The starting design is an antibody Fv directed at an archaeal protein with a ferrous iron transporter FeoA-like domain.

Target sequence: MEDNLIPLSSLKKKTTGKITSIDGGHQIKKRLQAMGIYDGTYVSVKTKQPFHGPLTIEVRGTQMTIGRGMANKIRVEVIE

Starting design: VH: QVQLVQSGAEVKKPGSSVKVSCKASGGTLSILPTHWVRQAPGQGLEWMGEIGPLDGITDYNQRFKGRVTITADESTSTAYMELSSLRSEDTAVYYCAREYLDESEKDSLIWGQGTLVTVSS VL: DIVMTQTPLSLSVTPGQPASISCRSSQSPLKYVDDKYIHWYLQKPGQSPQLLIYEVSNRASGVPDRFSGSGSGTDFTLKISRVEAEDVGVYYCMQTLPGPDTFGQGTKLEIK

Computed backbone of the complex, before any changes:
Amino acid sequence: MEDNLIPLSSLKKKTTGKITSIDGGHQIKKRLQAMGIYDGTYVSVKTKQPFHGPLTIEVRGTQMTIGRGMANKIRVEVIE
Amino acid sequence: QVQLVQSGAEVKKPGSSVKVSCKASGGTLSILPTHWVRQAPGQGLEWMGEIGPLDGITDYNQRFKGRVTITADESTSTAYMELSSLRSEDTAVYYCAREYLDESEKDSLIWGQGTLVTVSS
Amino acid sequence: DIVMTQTPLSLSVTPGQPASISCRSSQSPLKYVDDKYIHWYLQKPGQSPQLLIYEVSNRASGVPDRFSGSGSGTDFTLKISRVEAEDVGVYYCMQTLPGPDTFGQGTKLEIK
């Protein structure tokens, strides 16, 4: 467990991460890619829910909602 | 008010499976995950896993080693938890729980009434 | 897995007196990981658990202001300023980040 390589769901709010890998099969990766989310994408977390509800994330200036389960499949390298 | 109603108590033999249902009524729960938690007699609470209705993705406590399967049917507002290869130590009350935001946008978590599953040989 | 350790495991309180329950996390805070996902529940006899406090210090809907939560790092506390008869039950702390979610062992509160 490295401090700067963590699941997107764990990323501290207002911190930017760079997606390094997506843990899942082809279907999960295809769904994320349709949302513009893939390896190398910069992402930040805007809001989280206390009991594993969805996250609001920002990708290239656009905010979107992503489920906590899907966010758990996304690994990020912390940039700040 | 939102309520979670679970299926009735079950008695099972070791090696079999059980599937517990959790139906939500009253209010909108479409984007909030459903959690499953169990409590063995006289013991504390144990988180089993969850399903996110937004993405349909499950997250399981590895302690169950693939014996638990959580599903949801959003058209009926019903979540399901199936536990297979039952053992006597799986005797417990099984709860579902869902997050709810009140009108003041304060978080709350509502719980089903619990389902007793007894595993005996 | 994160172990949440509660103390005391049993508490007997005279009505009107304060009560305090501690919860300690086995994991130190991580620099880039949110660390405020500590919650408190009450399970009254024969009932399902009910949420009291979420995210360390926020009272859930309908929870009286005599309940308060505090803490940081690995140490968290639930306080009841004046215990009432309806407060009898088992209190659990819970962490929801990182996974899997884990509960403390419970603290049974009784009226003496």

The structures are computed rather than measured, and so is every verdict on whether a mutation strengthens, weakens or maintains binding. Binder residues are marked heavy or light and are numbered sequentially along each chain, not by an antibody scheme.

Both chains close around the target loop from P50 to P54. Heavy P33, H35, E50 and E99 meet it, as do light H39, L51, Y54 and E55. To one side, CDR-H2 reaches the target's helical residues R31, G69, M70, N72 and K73. To the other, CDR-L1 lies along target I6, S10 and K12 and forms a salt bridge with target K48. Each variant is made from the best design so far, called the parent, and compared with it.

What does light V33Y do to a valine in CDR-L1 that rests against target I6?

The mutation is predicted to be neutral, and the parent stays. Tyrosine keeps the contact with target I6 and reaches S10, but light K31 loses its backbone hydrogen bond to target K12. The site seems to have room for a ring without rewarding it.

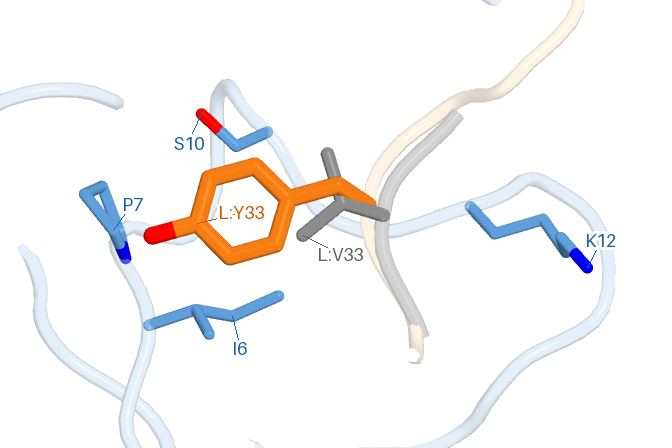
Light V33Y beside target I6, P7, S10 and K12, with the old side chain gray, the new one orange and target residues blue. Here and below, any dashes link polar atoms that lie close in one sampled model; the text follows the consensus of the predictions, so the two can differ.

How about light P98Q, at a CDR-L3 proline with no lasting target contact?

This variant ranks higher and becomes the parent. Glutamine makes no lasting contact either, though elsewhere heavy H35 settles against target F51 and heavy D55 hydrogen-bonds to the backbone of target G69. Removing proline's constraint may let the loops adjust, but no direct contact explains the gain.

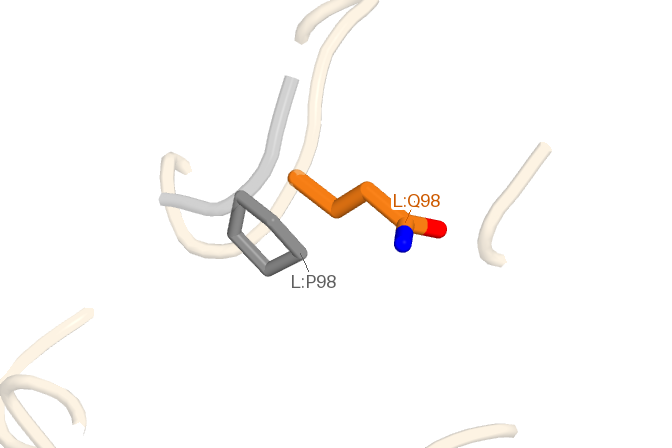
Light P98Q, with no target residue near enough to draw.

What happens with heavy L32F, where a CDR-H1 leucine touches target Q49?

It outperforms the parent in silico and is carried forward. Phenylalanine still meets target Q49 and extends over G53 and P54. A flat ring probably suits this stretch, where glycine leaves the backbone exposed and proline offers a nonpolar face.

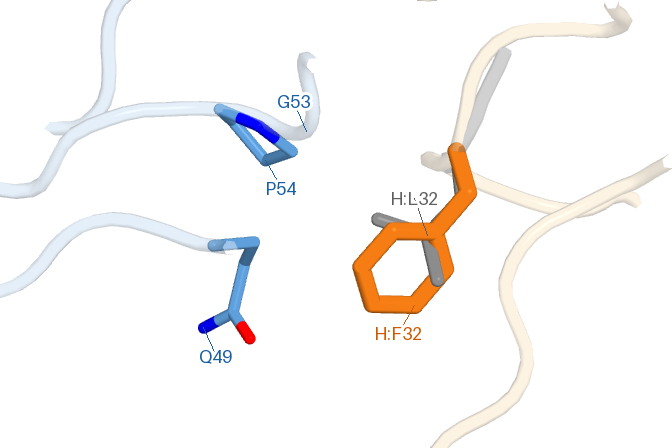
Heavy L32F with target Q49, G53 and P54.

Light V33 now lies against target I6 and S10, so what does light V33D do?

The variant ranks lower, and valine stays. Aspartate only grazes target S10 and K12, and the contact with I6 is gone. Since valine and tyrosine both cover that isoleucine, the position appears to prefer a nonpolar surface to a small charged group.

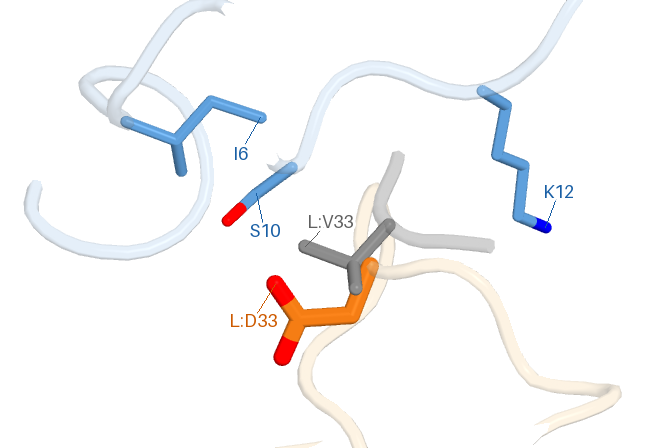
Light V33D with target I6, S10 and K12.

What comes of light Y32R, one position earlier?

The tyrosine contacts target N4, V78 and E80, hydrogen-bonds to E80, and pairs its backbone with that of target K12. The mutation is predicted to impair binding and is dropped. Arginine touches target D3 and V78, but light R32 and K31 both lack their backbone bonds to target K12. A flexible chain may position this loop less well than a ring.

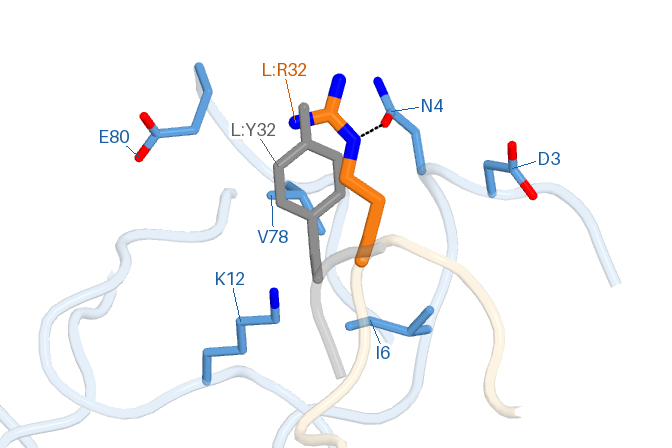
Light Y32R with target D3, N4, I6, K12, V78 and E80.

Does heavy L109F matter, given that this CDR-H3 leucine leans on target F51?

The variant ranks about level with the parent, which is retained. Phenylalanine touches the same target residue and no other contact changes, so an aromatic partner apparently offers little beyond what leucine supplies.

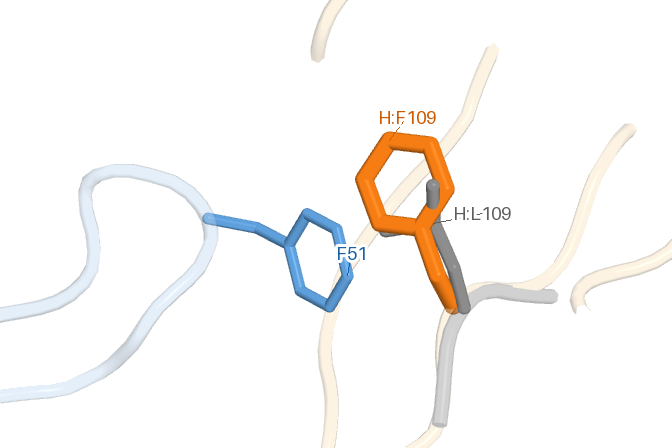
Heavy L109F with target F51.

What is the effect of heavy E99I, also in CDR-H3?

The glutamate sits against target P50 and F51 and hydrogen-bonds to the F51 backbone. By the model, the variant is about as likely to bind as the parent, so glutamate stays. Isoleucine holds on to target F51 but gives up P50 and the hydrogen bond. Nonpolar contact with the ring may offset those losses in this setting.

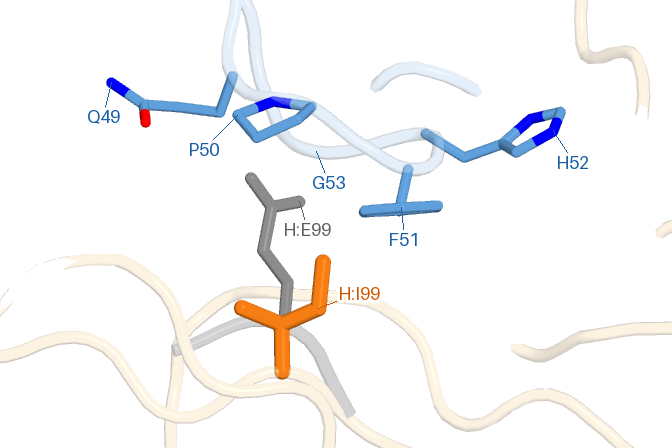
Heavy E99I with target Q49, P50, F51, H52 and G53.

How does light D34V fare?

This aspartate forms the salt bridge with target K48, while its backbone pairs with that of target S10. The variant ranks far lower and is discarded. Valine preserves the backbone bond and still touches target K48, but the salt bridge disappears, as does the hydrogen bond from light Y32 to target E80. Losing the lysine's charge partner is the likeliest cause.

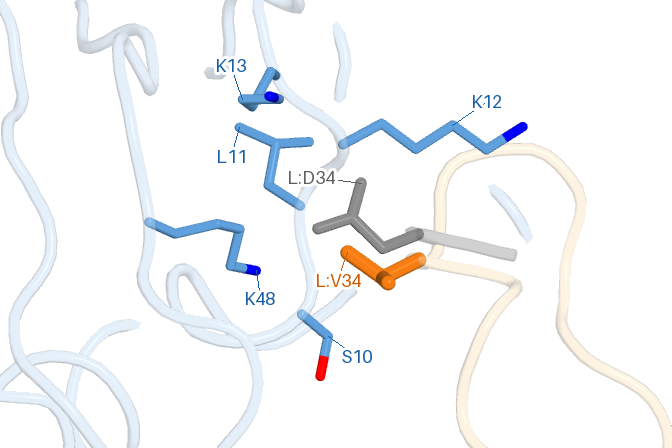
Light D34V with target S10, L11, K12, K13 and K48.

What about light Y32T, at the tyrosine that spans target N4, K12, V78 and E80?

It underperforms in silico, leaving the parent in place. Threonine reaches target N4 and V78 but loses E80 and the backbone pairing with K12. Light D34 also loses its backbone bond to target S10. As with arginine, removing the ring seems to unsettle the CDR-L1 backbone.

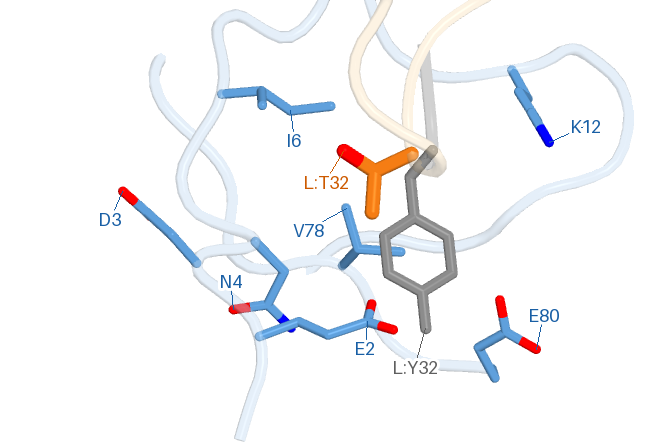
Light Y32T with target E2, D3, N4, I6, K12, V78 and E80.

What follows from light Y54D, at a framework tyrosine touching target F51?

The mutation is predicted to be strongly deleterious and is not kept. Aspartate contacts target P50 instead of F51, and a new salt bridge between light D35 and target K12 does not make up the difference. A carboxylate probably pays heavily for shedding water beside this nonpolar loop tip.

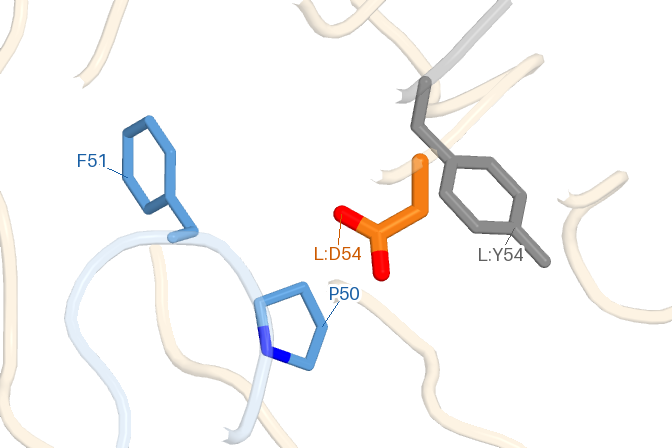
Light Y54D with target P50 and F51.

Where does heavy L101Q lead, when the leucine only brushes target Q49?

Predicted binding is essentially unchanged, and leucine remains. Glutamine brushes the same residue without forming a hydrogen bond. In this parent, the position seems too peripheral for polarity to count for much.

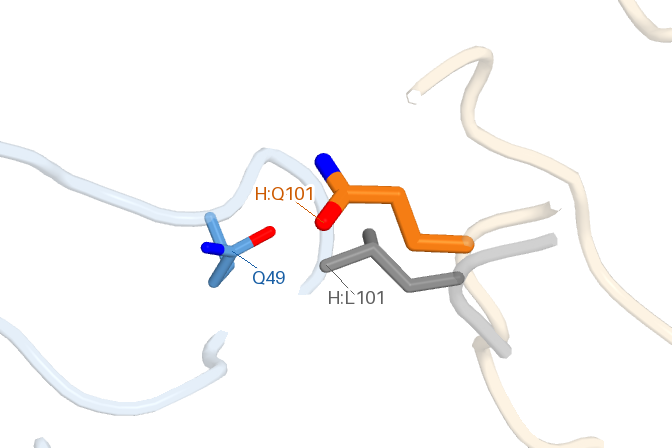
Heavy L101Q with target Q49.

And light Y32H, replacing the tyrosine that hydrogen-bonds to target K12 and E80?

The variant performs on a par with the parent in silico, so tyrosine stays. Histidine retains both bonds, contacts target N4 and V78, and adds a hydrogen bond to N4. Set beside arginine and threonine, this suggests that a polar aromatic ring supports the backbone pairing with target K12.

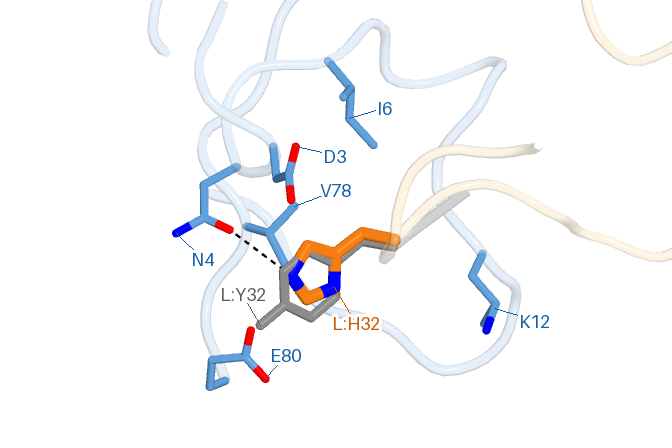
Light Y32H with target D3, N4, I6, K12, V78 and E80.

What does heavy D107I change, at a CDR-H3 aspartate lying against target P50?

It is predicted to improve binding, and the variant becomes the parent. Isoleucine covers both target P50 and F51, plausibly a better match for their nonpolar rings than a charge. Other contacts shift too: heavy F32 trades target Q49 and P54 for H52, and heavy D55 gains a backbone hydrogen bond to target R31.

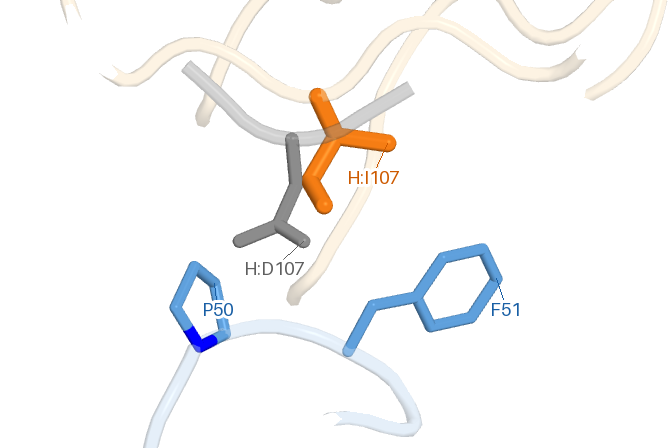
Heavy D107I with target P50 and F51, the old binder superimposed on the new pose.

Light Y37 has no lasting target contact in this parent, so does light Y37D make a difference?

By the model, the variant is less likely to bind, and it is set aside. Aspartate makes no lasting contact either, yet heavy F32 leaves target H52 and G53 as contacts around the central loop rearrange. The tyrosine may help shape the binding site, though its own contacts do not explain the result.

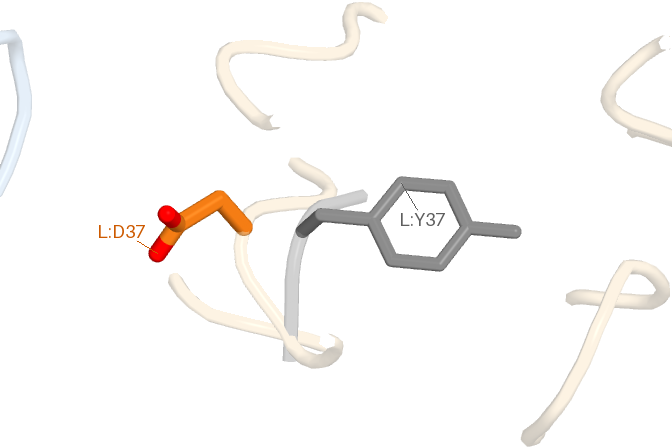
Light Y37D, with the old binder superimposed on the new pose and no target residue near enough to draw.

What happens when heavy L29D, heavy I31F, heavy G52Y and light L30D come together?

Beforehand, heavy I31 touches target Q49 and P54, light L30 touches target D3, and heavy L29 and G52 have no lasting contact. The combination ranks higher, and all four mutations are carried forward. Heavy Y52 now lies against target R68 and G69, while heavy F31 keeps target P54. Heavy D29 stays off the target, and light D30 only skims target I6. The tyrosine's reach onto the helix could contribute, but no mutation was tested alone, so none can take the credit.

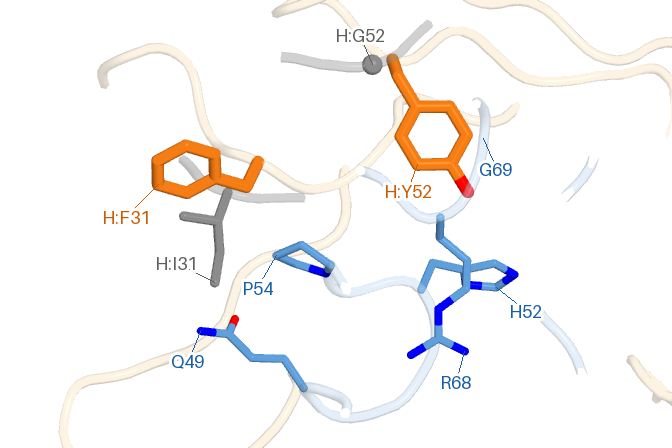
Heavy I31F and G52Y with target Q49, H52, P54, R68 and G69.

How does the design respond to heavy D55R, at a CDR-H2 aspartate whose backbone hydrogen-bonds to target R31?

It underperforms by a wide margin in silico, and aspartate stays. The variant cannot be placed reliably on the target, so its new contacts are unknown. Repulsion between the new arginine and target R31 is a plausible reason, but only an inference.

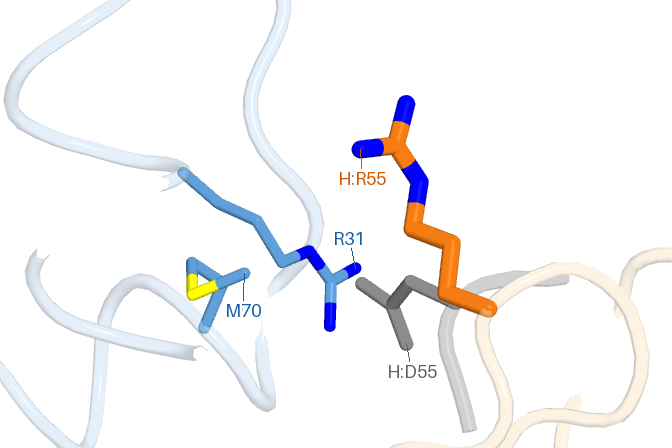
Heavy D55R with target R31 and M70, the variant superimposed on the earlier design's pose.

What does heavy E99V do at this stage?

The glutamate now contacts target F51 and H52, hydrogen-bonding to both the backbone and the side chain of H52. The mutation is predicted to impair binding severely and is rejected. Valine retains only target F51, and heavy F32 also loses target H52. Isoleucine was tolerated before glutamate made these bonds, so the position may have grown more demanding as the interface shifted, although valine's smaller size could also matter.

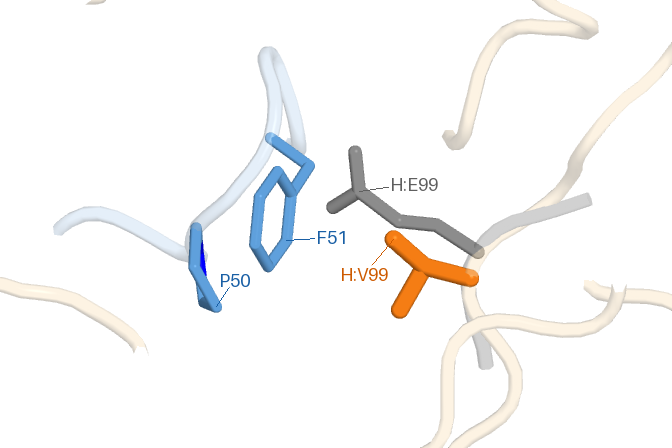
Heavy E99V with target P50 and F51, the old binder superimposed on the new pose.

What about light V56I, at a CDR-L2 valine with no lasting target contact?

This mutation is predicted to be neutral, and the parent stands. Isoleucine also stays clear of the target, consistent with a conservative change outside the interface.

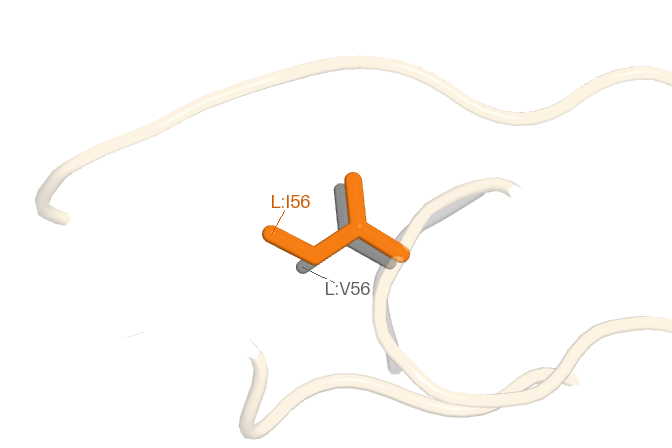
Light V56I, with no target residue near enough to draw.

The best design overall carries heavy L29D, I31F, L32F, G52Y and D107I, with light L30D and P98Q. It ranks far higher than the starting design, and its interface is predicted with moderate confidence.

Final design: VH: QVQLVQSGAEVKKPGSSVKVSCKASGGTDSFFPTHWVRQAPGQGLEWMGEIYPLDGITDYNQRFKGRVTITADESTSTAYMELSSLRSEDTAVYYCAREYLDESEKISLIWGQGTLVTVSS VL: DIVMTQTPLSLSVTPGQPASISCRSSQSPDKYVDDKYIHWYLQKPGQSPQLLIYEVSNRASGVPDRFSGSGSGTDFTLKISRVEAEDVGVYYCMQTLQGPDTFGQGTKLEIK

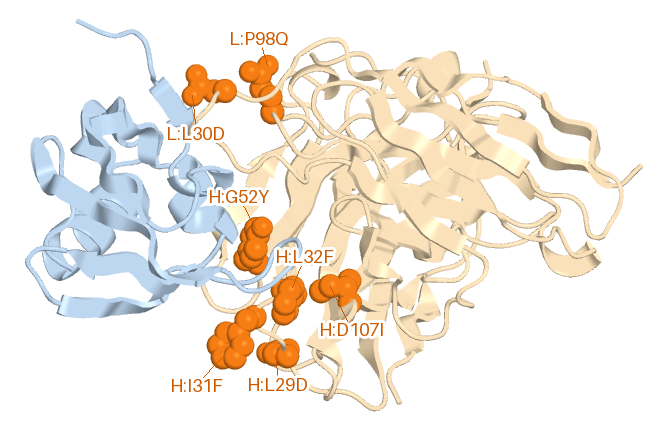
The whole final complex, with the target pale blue, the binder pale orange and the side chains that differ from the start as orange spheres.

What, then, does this target want from a binder?

The predictions favor nonpolar and aromatic side chains around the target loop from P50 to P54. Heavy I107 and light Y54 cover its tip, and heavy F32 lies along target H52 and G53. Within that cover, heavy E99 gives target H52 a hydrogen-bonding partner, which appears important in the final pose.

On the CDR-L1 flank, they favor a tyrosine or histidine at light 32, a side chain that can cover target I6 at light 33, and an acid at light 34 for target K48, with the backbone bonds to target S10 and K12 intact. On the helical flank, they favor keeping aspartate at heavy 55 near target R31. Aromatics at heavy 31 and 52 are supported only as part of a combined change.

The predictions argue against aspartate at light 33, 37 or 54, losing the ring at light 32 or the charge at light 34, arginine at heavy 55, and valine at heavy 99 once glutamate engages target H52. Extra bulk alone brings no predicted gain at light 33 or heavy 109, while positions without lasting target contact, such as light 37 and 98, can still shift predicted binding.